User: A small, acidic protein offers a binder many charged groups that are content in water, with nonpolar side chains scattered among them. How does a binder get a grip on such a surface? The target is the Fe-S assembly protein IscX from a Phycisphaerales bacterium, and the design is an 80-residue minibinder.

Target: MTDTFHWLDIERIAEGLADEHPDRDPAHVSFTDLRRLVTELDGFEEQTGHPCNEKILEAIQMAWIKENTLGPVEFEDDDDEGDGGDRSAGLW

Starting binder: SPYLKGLSLEQLERRFMELNPYLSKLLNRGLARKISKEQVEEFRELADEIKRKAKEQGEPSDAFILMYNYTMSRIRKALA

The two are predicted to dock like this:
């Protein structure tokens, strides 16, 4: 167990929740249950300075919902620095 | 950026909640090289503006700053 993750690894947590709980509706999981489900994930470890608060739980819930509804996001391997770049991932 | 100064705190937070997951997924897949200097600068400006507007409105921003600092530390380490 050399790879661990903690409360700020929101996207890794969301992937774990989707994998372990494919039949749950993330929108209807209470924050009390959400916190417990996260702490039960294999590889999860709490770390000093990485607190769990309501905003972090909201971010996890949103990320879990996205895992269920958006499917895998495809990233282009190796973009050239050329003009006309693909901006389809333009969340920025 | 002048664009960010025109956004509300809620709009800024929503943009952060789109950008931070995108960057985190690139890092999780070992694709840090795809993160441009422009994206890093936008991420930094976004966090700065969230902190500024939250302070003006008497609202907390600590969760966003924690997420920002963590993602930035990962970016710096991956690109070192």
């Amino acid at each position: 167990m050399t790879d661990t993750f903690h409360w700020l690894d929101i996207e890794r947590i969301a992937e774990g929740l989707a994998d372990e709980h494919p039949d749950r509706d993330p929108a209807h999981v209470s924050f009390t249950d959400l916190r417990r489900l996260v702490t039960e994930l294999d590889g999860f470890e709490e770390q000093t300075g990485h607190p769990c608060n309501e905003k972090i739980l909201e971010a996890i819930q949103m990320a879990w919902i996205k895992e269920n509804t958006l499917g895998p996001v495809e990233f282009e391997d190796d973009d050239d620095e050329g003009d006309g770049g693909d901006r389809s991932a333009g969340l920025w | 950026s002048p664009y960010l100064k025109g956004l509300s705190l809620e709009q800024l937070e929503r943009r952060f909640m789109e950008l931070n997951p995108y960057l985190s997924k690139l890092l999780n897949r070992g694709l840090a090289r795809k993160i441009s200097k422009e994206q890093v600068e936008e991420f930094r400006e976004l966090a700065d503006e969230i902190k500024r507007k939250a302070k003006e409105q008497g609202e907390p921003s600590d969760a966003f700053i924690l997420m920002y600092n963590y993602t930035m530390s990962r970016i710096r380490k991956a690109l070192a």

Model: It has to cover nonpolar surface while leaving polar groups either paired or wet. At the start, binder helices 2 and 4 supply most of the contacts. All structures and binding effects here come from computation, not measurement.

User: The first candidate changes binder Glu13 to Gln, Glu18 to Arg, Pro21 to Ser and Tyr70 to Arg. Pro21 rests against target Glu11, and Tyr70 hydrogen-bonds to target His6 and Asp9. What happens to the strength of the complex?

Model: It is predicted to fall sharply, with no reliable bound arrangement. Losing the tyrosine's contacts may contribute, but four replacements share the blame.

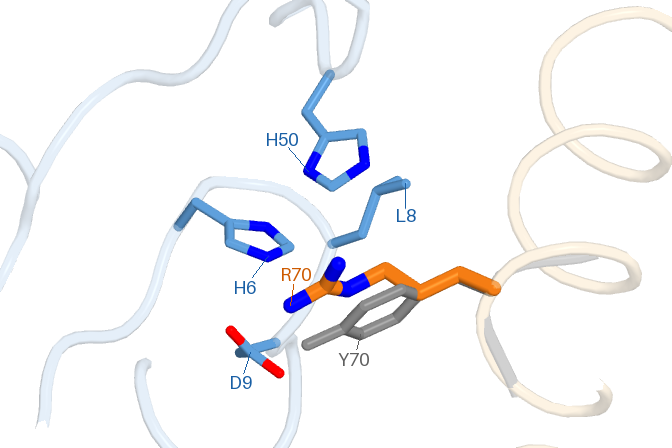
Binder Tyr70 to Arg is overlaid on the earlier pose near target His6, Leu8 and Asp9, with the old side chain gray, the new orange and target residues blue. In every panel, a dashed line is a polar contact in that particular model; some don't hold up in repeat predictions, and the text doesn't count them.

User: Back on the starting binder, take Met17 to Leu, Leu19 to Ala, Leu31 to Lys and Asn69 to Asp. Only Met17 has steady partners, target Ala59 and Met62. Does this undermine what the design does well?

Model: Yes, severely, in the prediction. No clear docking emerges, perhaps partly because leucine fits that patch less well than flexible methionine.

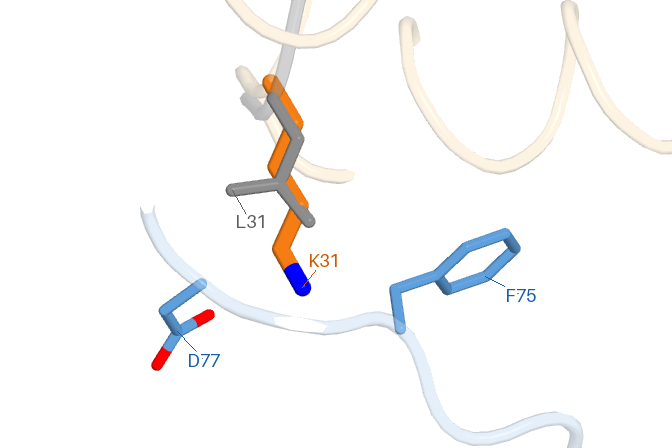
Binder Leu31 to Lys is overlaid near target Phe75 and Asp77.

User: Binder Glu10 to Arg, Leu19 to Ala and Lys55 to Ala, all at positions without lasting target contact, would impair recognition. True?

Model: True, predicted recognition is greatly impaired and the placement becomes uncertain. The contacts don't explain why.

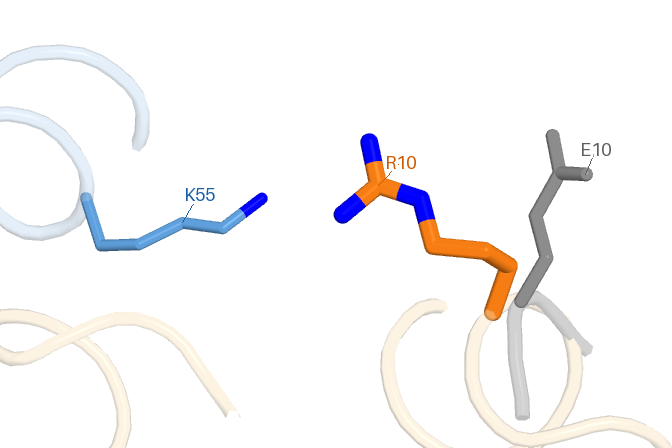
Binder Glu10 to Arg is overlaid near target Lys55.

User: What do Met17 to Phe, Tyr22 to Phe, Ser24 to Gly and Gln39 to Glu do to the complex? Besides Met17's contacts, binder Tyr22 meets target Trp92, and binder Ser24 meets target Glu11.

Model: They weaken the modelled complex greatly, leaving no dependable pose. Three contact positions change together, so the cause stays open.

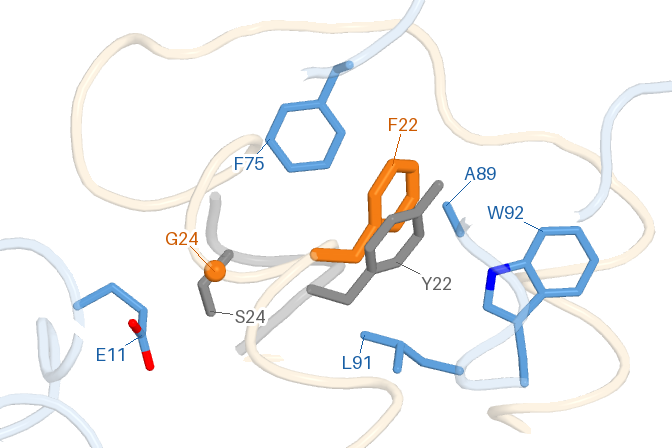
Binder Tyr22 to Phe and Ser24 to Gly are overlaid near target Glu11, Phe75 and Trp92.

User: Do Tyr22 to His, Asn28 to Lys, Arg29 to Trp and Tyr70 to Lys undermine the binder? Both tyrosines lie against the target, while Asn28 grazes target Glu11 and Arg12, and Arg29 grazes target Phe75.

Model: Yes, expected binding is far poorer, with no trustworthy geometry. Giving up two tyrosine rings plausibly costs packing.

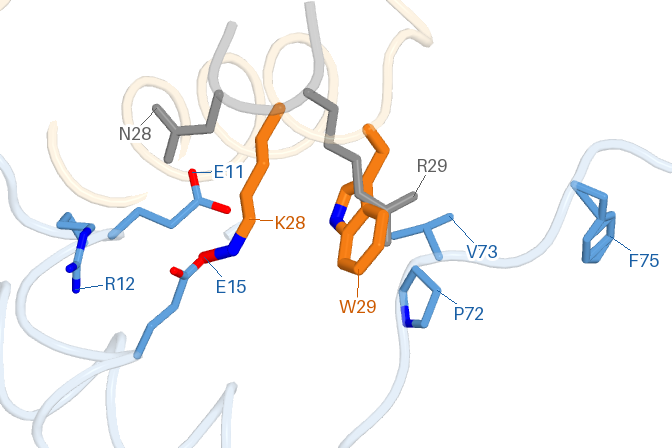
Binder Arg29 to Trp and Asn28 to Lys appear with target Glu11, Arg12 and Phe75.

User: Glu10 to Arg, Leu19 to Ala and Ser24 to Gly would impair recognition, although only the serine has a steady partner, target Glu11. True?

Model: True, the predicted loss is large and the binder finds no clear seat. Every candidate with Ala19 so far has fared badly, but none isolates it.

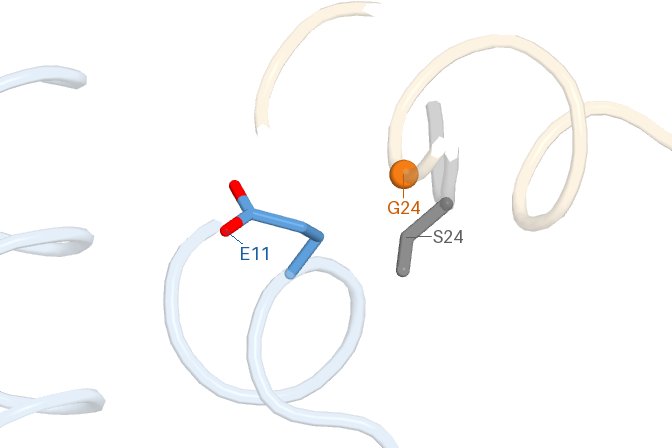
Binder Ser24 to Gly is overlaid beside target Glu11.

User: How do Lys25 to Met, Glu42 to Pro and Tyr70 to Leu affect the complex? Binder Lys25 forms a salt bridge with target Glu67, and binder Tyr70 also covers target Leu8.

Model: They weaken it heavily in the prediction, and its arrangement is unresolved. Methionine cannot form the bridge, leucine's side chain cannot hydrogen-bond, and proline may disrupt helix 3.

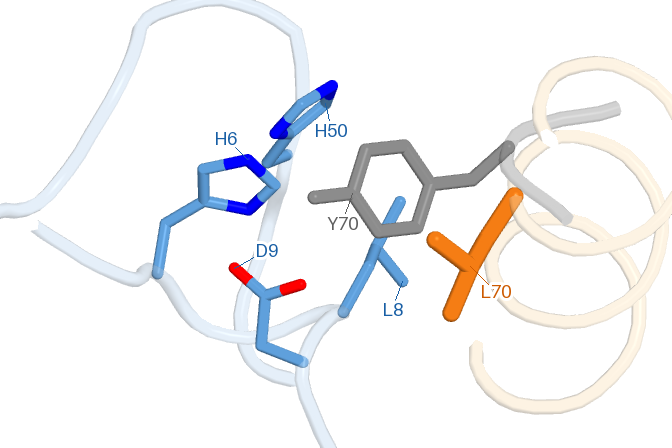
Binder Tyr70 to Leu is overlaid near target His6, Leu8 and Asp9.

User: Do Leu19 to Val, Tyr22 to His, Glu42 to Leu and Tyr70 to Phe undermine the design? Only the tyrosines make steady contact, around target Trp92 and His6.

Model: Yes, computed binding is much worse, without a credible pose. Phenylalanine keeps the ring but lacks the hydroxyl, which may matter, though the other replacements could be responsible.

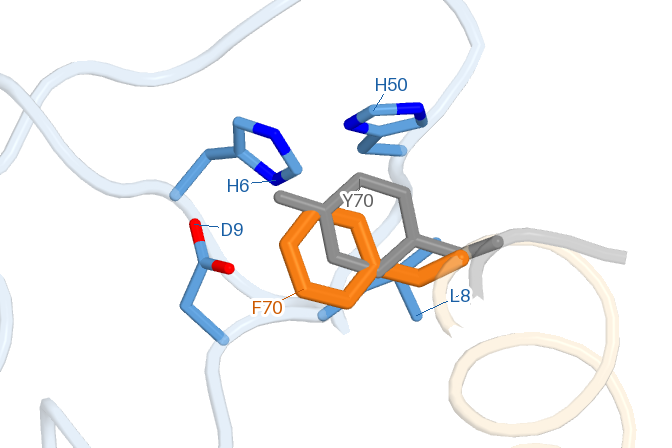
Binder Tyr70 to Phe is overlaid near target His6, Leu8 and Asp9.

User: Met17 to Phe, Ser24 to Asn and Asn28 to Glu alter the binder where it meets target Ala59, Met62 and Glu11. They would impair recognition. True?

Model: True, predicted recognition declines. Binder Phe17 keeps methionine's partners and adds target Glu58, but binder Pro21 loses its packing against target Glu11. The new Glu28 lies against that glutamate and near target Glu15, so repulsion is a likely cost.

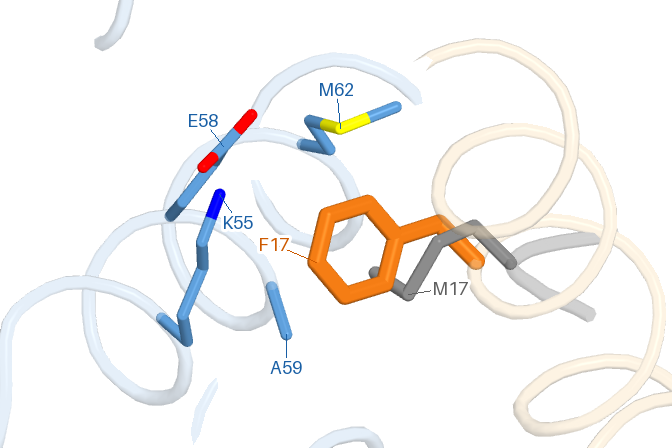
Binder Met17 to Phe appears with target Glu58, Ala59 and Met62.

User: What do Ser24 to Thr, Leu26 to Phe, Glu42 to Gln and Phe64 to Tyr do to binding strength? The serine touches target Glu11, and binder Phe64 leans on target Lys55.

Model: They lower it in the model. The pose moves, Tyr64 keeps the lysine contact, and Thr24 only brushes the glutamate. These contacts offer no clear explanation.

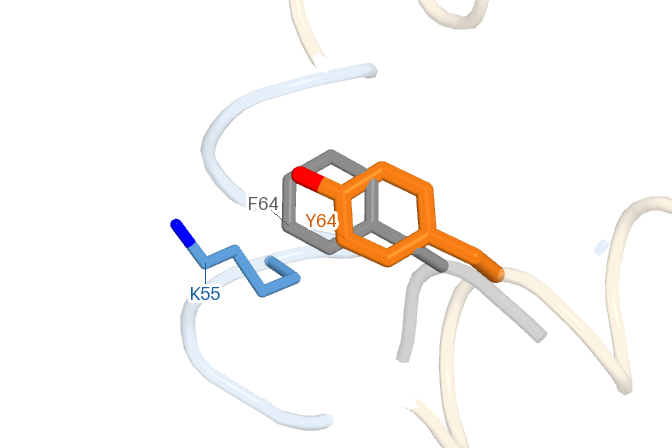
Binder Phe64 to Tyr appears beside target Lys55.

User: Do Arg15 to Pro, Asn28 to Ser and Gln39 to Tyr undermine the binder? Only Asn28 reaches the target, lightly, at Glu11 and Arg12.

Model: Yes, the prediction is far worse, with no settled docking. Proline lacks a backbone amide hydrogen and may distort helix 2, which carries much of the interface.

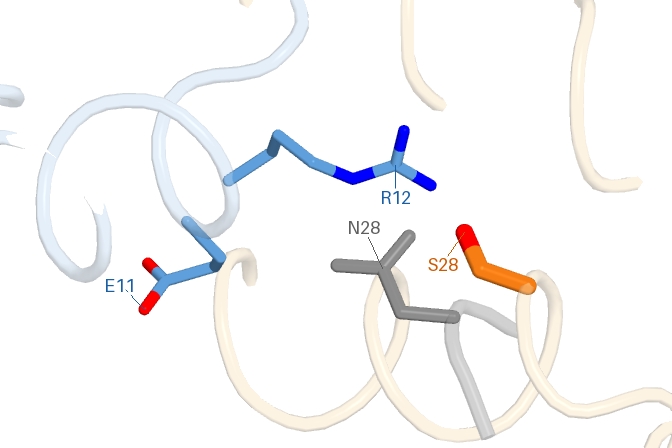
Binder Asn28 to Ser is overlaid near target Glu11 and Arg12.

User: Among Arg15 to Val, Met17 to Arg and Leu31 to His, only the methionine starts with steady partners, target Ala59 and Met62. Recognition would suffer. True?

Model: True, it is predicted to suffer, and the new contacts are uncertain. A charged arginine probably suits that nonpolar patch poorly.

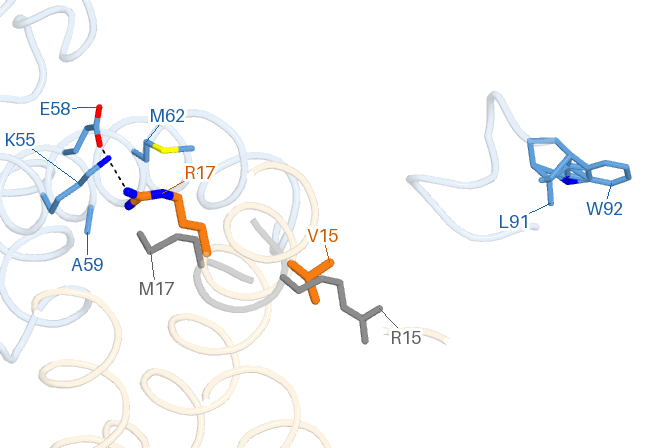
Binder Met17 to Arg and Arg15 to Val appear with target Ala59, Met62 and Trp92.

User: What do Arg15 to Lys, Glu42 to Pro and Leu66 to Phe do to the complex? The leucine sits against target Leu8 and Pro51.

Model: They are expected to weaken it greatly, and no convincing pose remains. Either a proline within helix 3 or the bulkier ring could be the trouble.

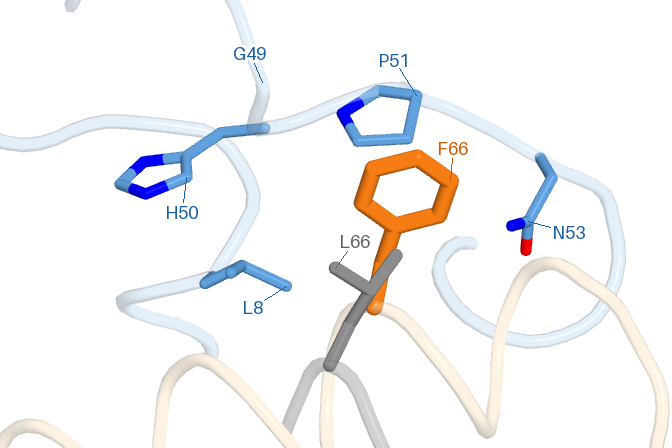
Binder Leu66 to Phe is overlaid near target Leu8 and Pro51.

User: Do Glu13 to Asp, Leu19 to Gln, Leu26 to Asn and Asn28 to Ala undermine the binder? These positions make at most glancing contact, with target Lys55, Glu11 and Arg12.

Model: Yes, modelled binding drops steeply and the placement is unreliable. Making two leucines polar may loosen the binder's own fold.

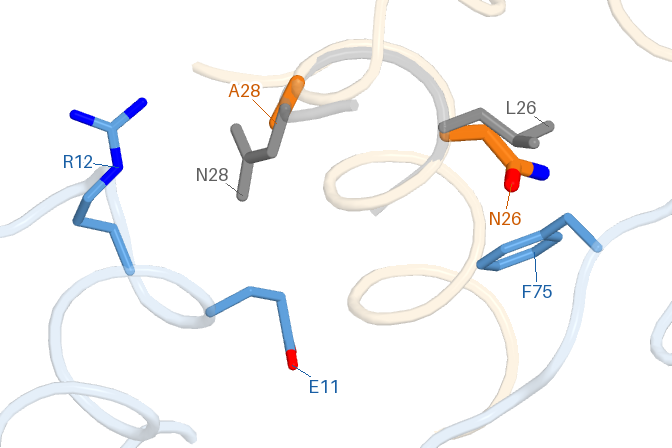
Binder Asn28 to Ala and Leu26 to Asn are overlaid near target Glu11, Arg12 and Phe75.

User: Take Pro21 to Ala, Ser24 to Gly and Glu42 to Asp, where the proline and serine both rest on target Glu11. Recognition would be impaired. True?

Model: Not true; predicted recognition improves greatly, making this the best design so far. The binder repositions, with Ala21 and Gly24 only skimming target Glu11. Binder Met17 gains target Glu58, and binder Glu18 forms a salt bridge with target Lys66. Removing proline may let helix 2 settle better, though no replacement is isolated and Gly24 also occurs in poor candidates.

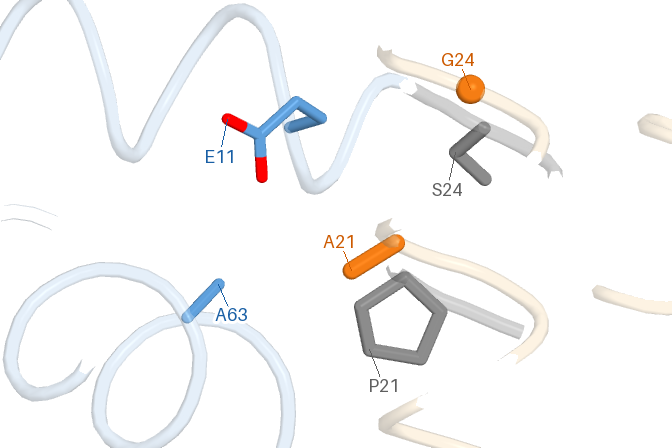
Binder Pro21 to Ala and Ser24 to Gly appear with target Glu11 and Ala63.

User: With those three carried forward, what do Leu31 to Lys, Gln39 to Asn and Ala63 to Met do to the complex? Binder Leu31 now touches target Phe75, and binder Ala63 touches target Lys55.

Model: They weaken the predicted complex greatly. Binder Lys31 keeps its partner and Met63 reaches target Pro51, Asn53 and Ile56, but the pose shifts and binder Met17 loses target Glu58, Ala59 and Met62. The longer side chain at 63 may lever that patch apart, outweighing a new bridge from binder Arg74 to target Asp9.

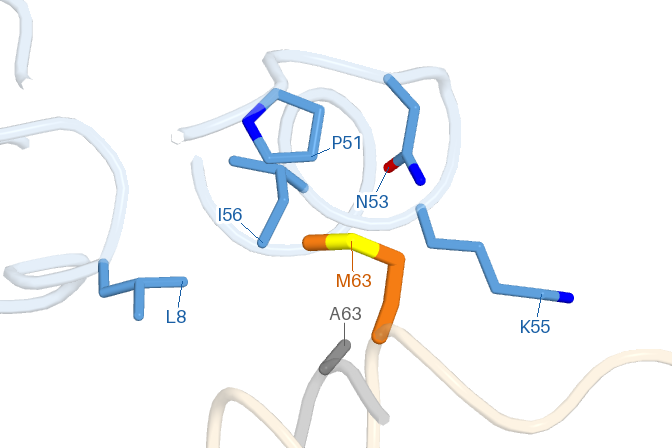
Binder Ala63 to Met appears with target Pro51, Asn53, Lys55 and Ile56.

User: Do Glu10 to Arg, Arg15 to Ser, Leu19 to Ala and Leu66 to Asp undermine the best design so far? Only Leu66 has a steady partner, target Leu8.

Model: No, they build on it in the prediction, and all four are kept. Binder Arg10 pairs with target Glu58 despite nearby target Lys55, and binder Asp66 still touches target Leu8. Binder Ala19, Leu23 and Gln39 gather against target Trp92, while the bridge to target Lys66 disappears. The new pairing and packing probably outweigh that loss. Arg10 and Ala19 also appear in much poorer candidates, so their value seems to depend on context.

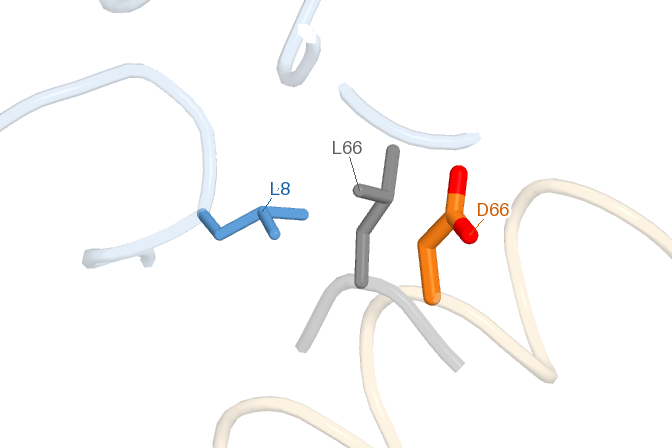
Binder Leu66 to Asp appears beside target Leu8.

User: On that design, consider Glu13 to Asp, Lys25 to Met and Leu26 to Trp. The glutamate bridges to target Lys55, the lysine to target Glu11, Glu15 and Glu67, and the leucine touches target Phe75. Recognition would be impaired. True?

Model: True, and the predicted damage is large. Binder Asp13 and Trp26 keep those partners, but Met25 loses the salt bridges. Asp13 also sits near target Glu58, which no longer pairs with binder Arg10. Poorer charge matching is the likely cause.

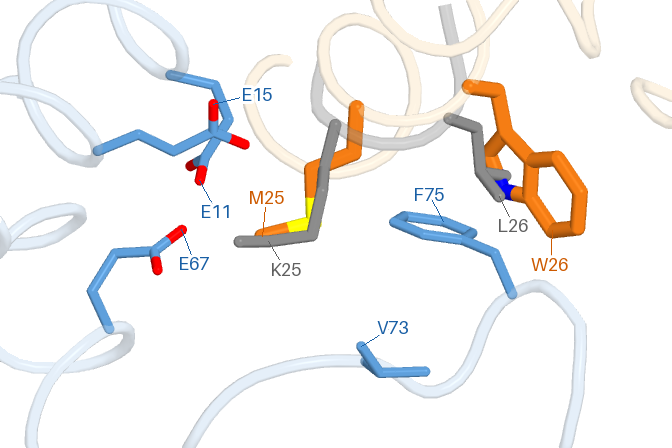
Binder Lys25 to Met and Leu26 to Trp appear with target Glu11, Glu15, Glu67 and Phe75.

User: What do Arg10 to Thr, Arg33 to Lys, Phe43 to Ile and Phe64 to Asp do to the complex? In order, these binder residues pair with target Glu58, graze target Asp83, graze target Trp92 and lean on target Lys55.

Model: They sharply reduce its computed strength. Binder Asp64 gains a bridge to target Lys55, but the other three lose contact. Binder Tyr22 also leaves target Trp92, and binder Lys25 loses its bridge to target Glu11. The new charge pair apparently cannot repay those losses.

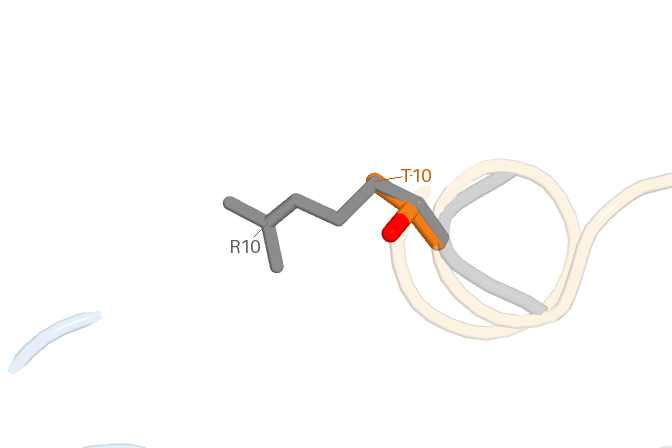
Binder Arg10 to Thr is shown with the old binder overlaid on the new pose and no target residue close enough to draw.

User: Which design comes out best overall?

Model: The one combining Pro21 to Ala, Ser24 to Gly and Glu42 to Asp with Glu10 to Arg, Arg15 to Ser, Leu19 to Ala and Leu66 to Asp. Its predicted binding is far better than the starting binder's, and its interface is modelled with confidence.

Final binder: SPYLKGLSLRQLERSFMEANAYLGKLLNRGLARKISKEQVEDFRELADEIKRKAKEQGEPSDAFIDMYNYTMSRIRKALA

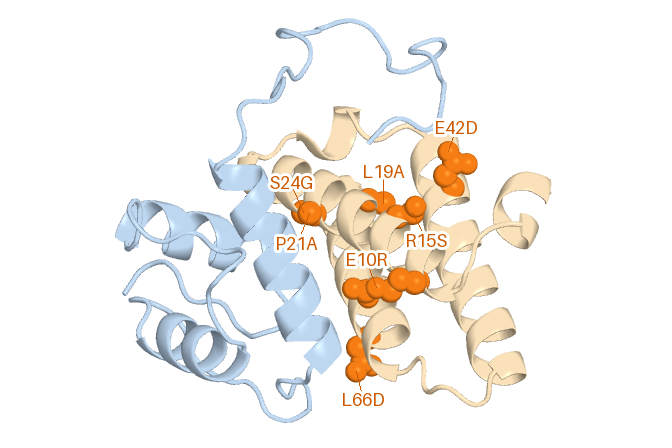
The whole final complex shows the target in pale blue and the binder in pale orange, with side chains that differ from the start as orange spheres.

User: So what does this target want from a binder?

Model: The predictions favor matched charges along helix 2: binder Lys25 among target Glu11, Glu15 and Glu67, binder Arg10 at target Glu58, and binder Glu13 at target Lys55. For packing, they favor a flexible, nonpolar binder Met17 on target Ala59 and Met62, and binder Tyr70, which can both pack and hydrogen-bond, by target His6, Leu8 and Asp9. Binder Tyr22, Leu26 and Leu31 cover target Phe75, while binder Ala19, Tyr22 and Leu23 cover target Trp92. Small side chains appear to suit binder positions 21, 24 and 63.

They disfavor proline within the binder's helices, bulk at its position 63, an acid at 28, and giving up Met17, Lys25 or Tyr70. Because the replacements always come in groups, each of these preferences remains an inference.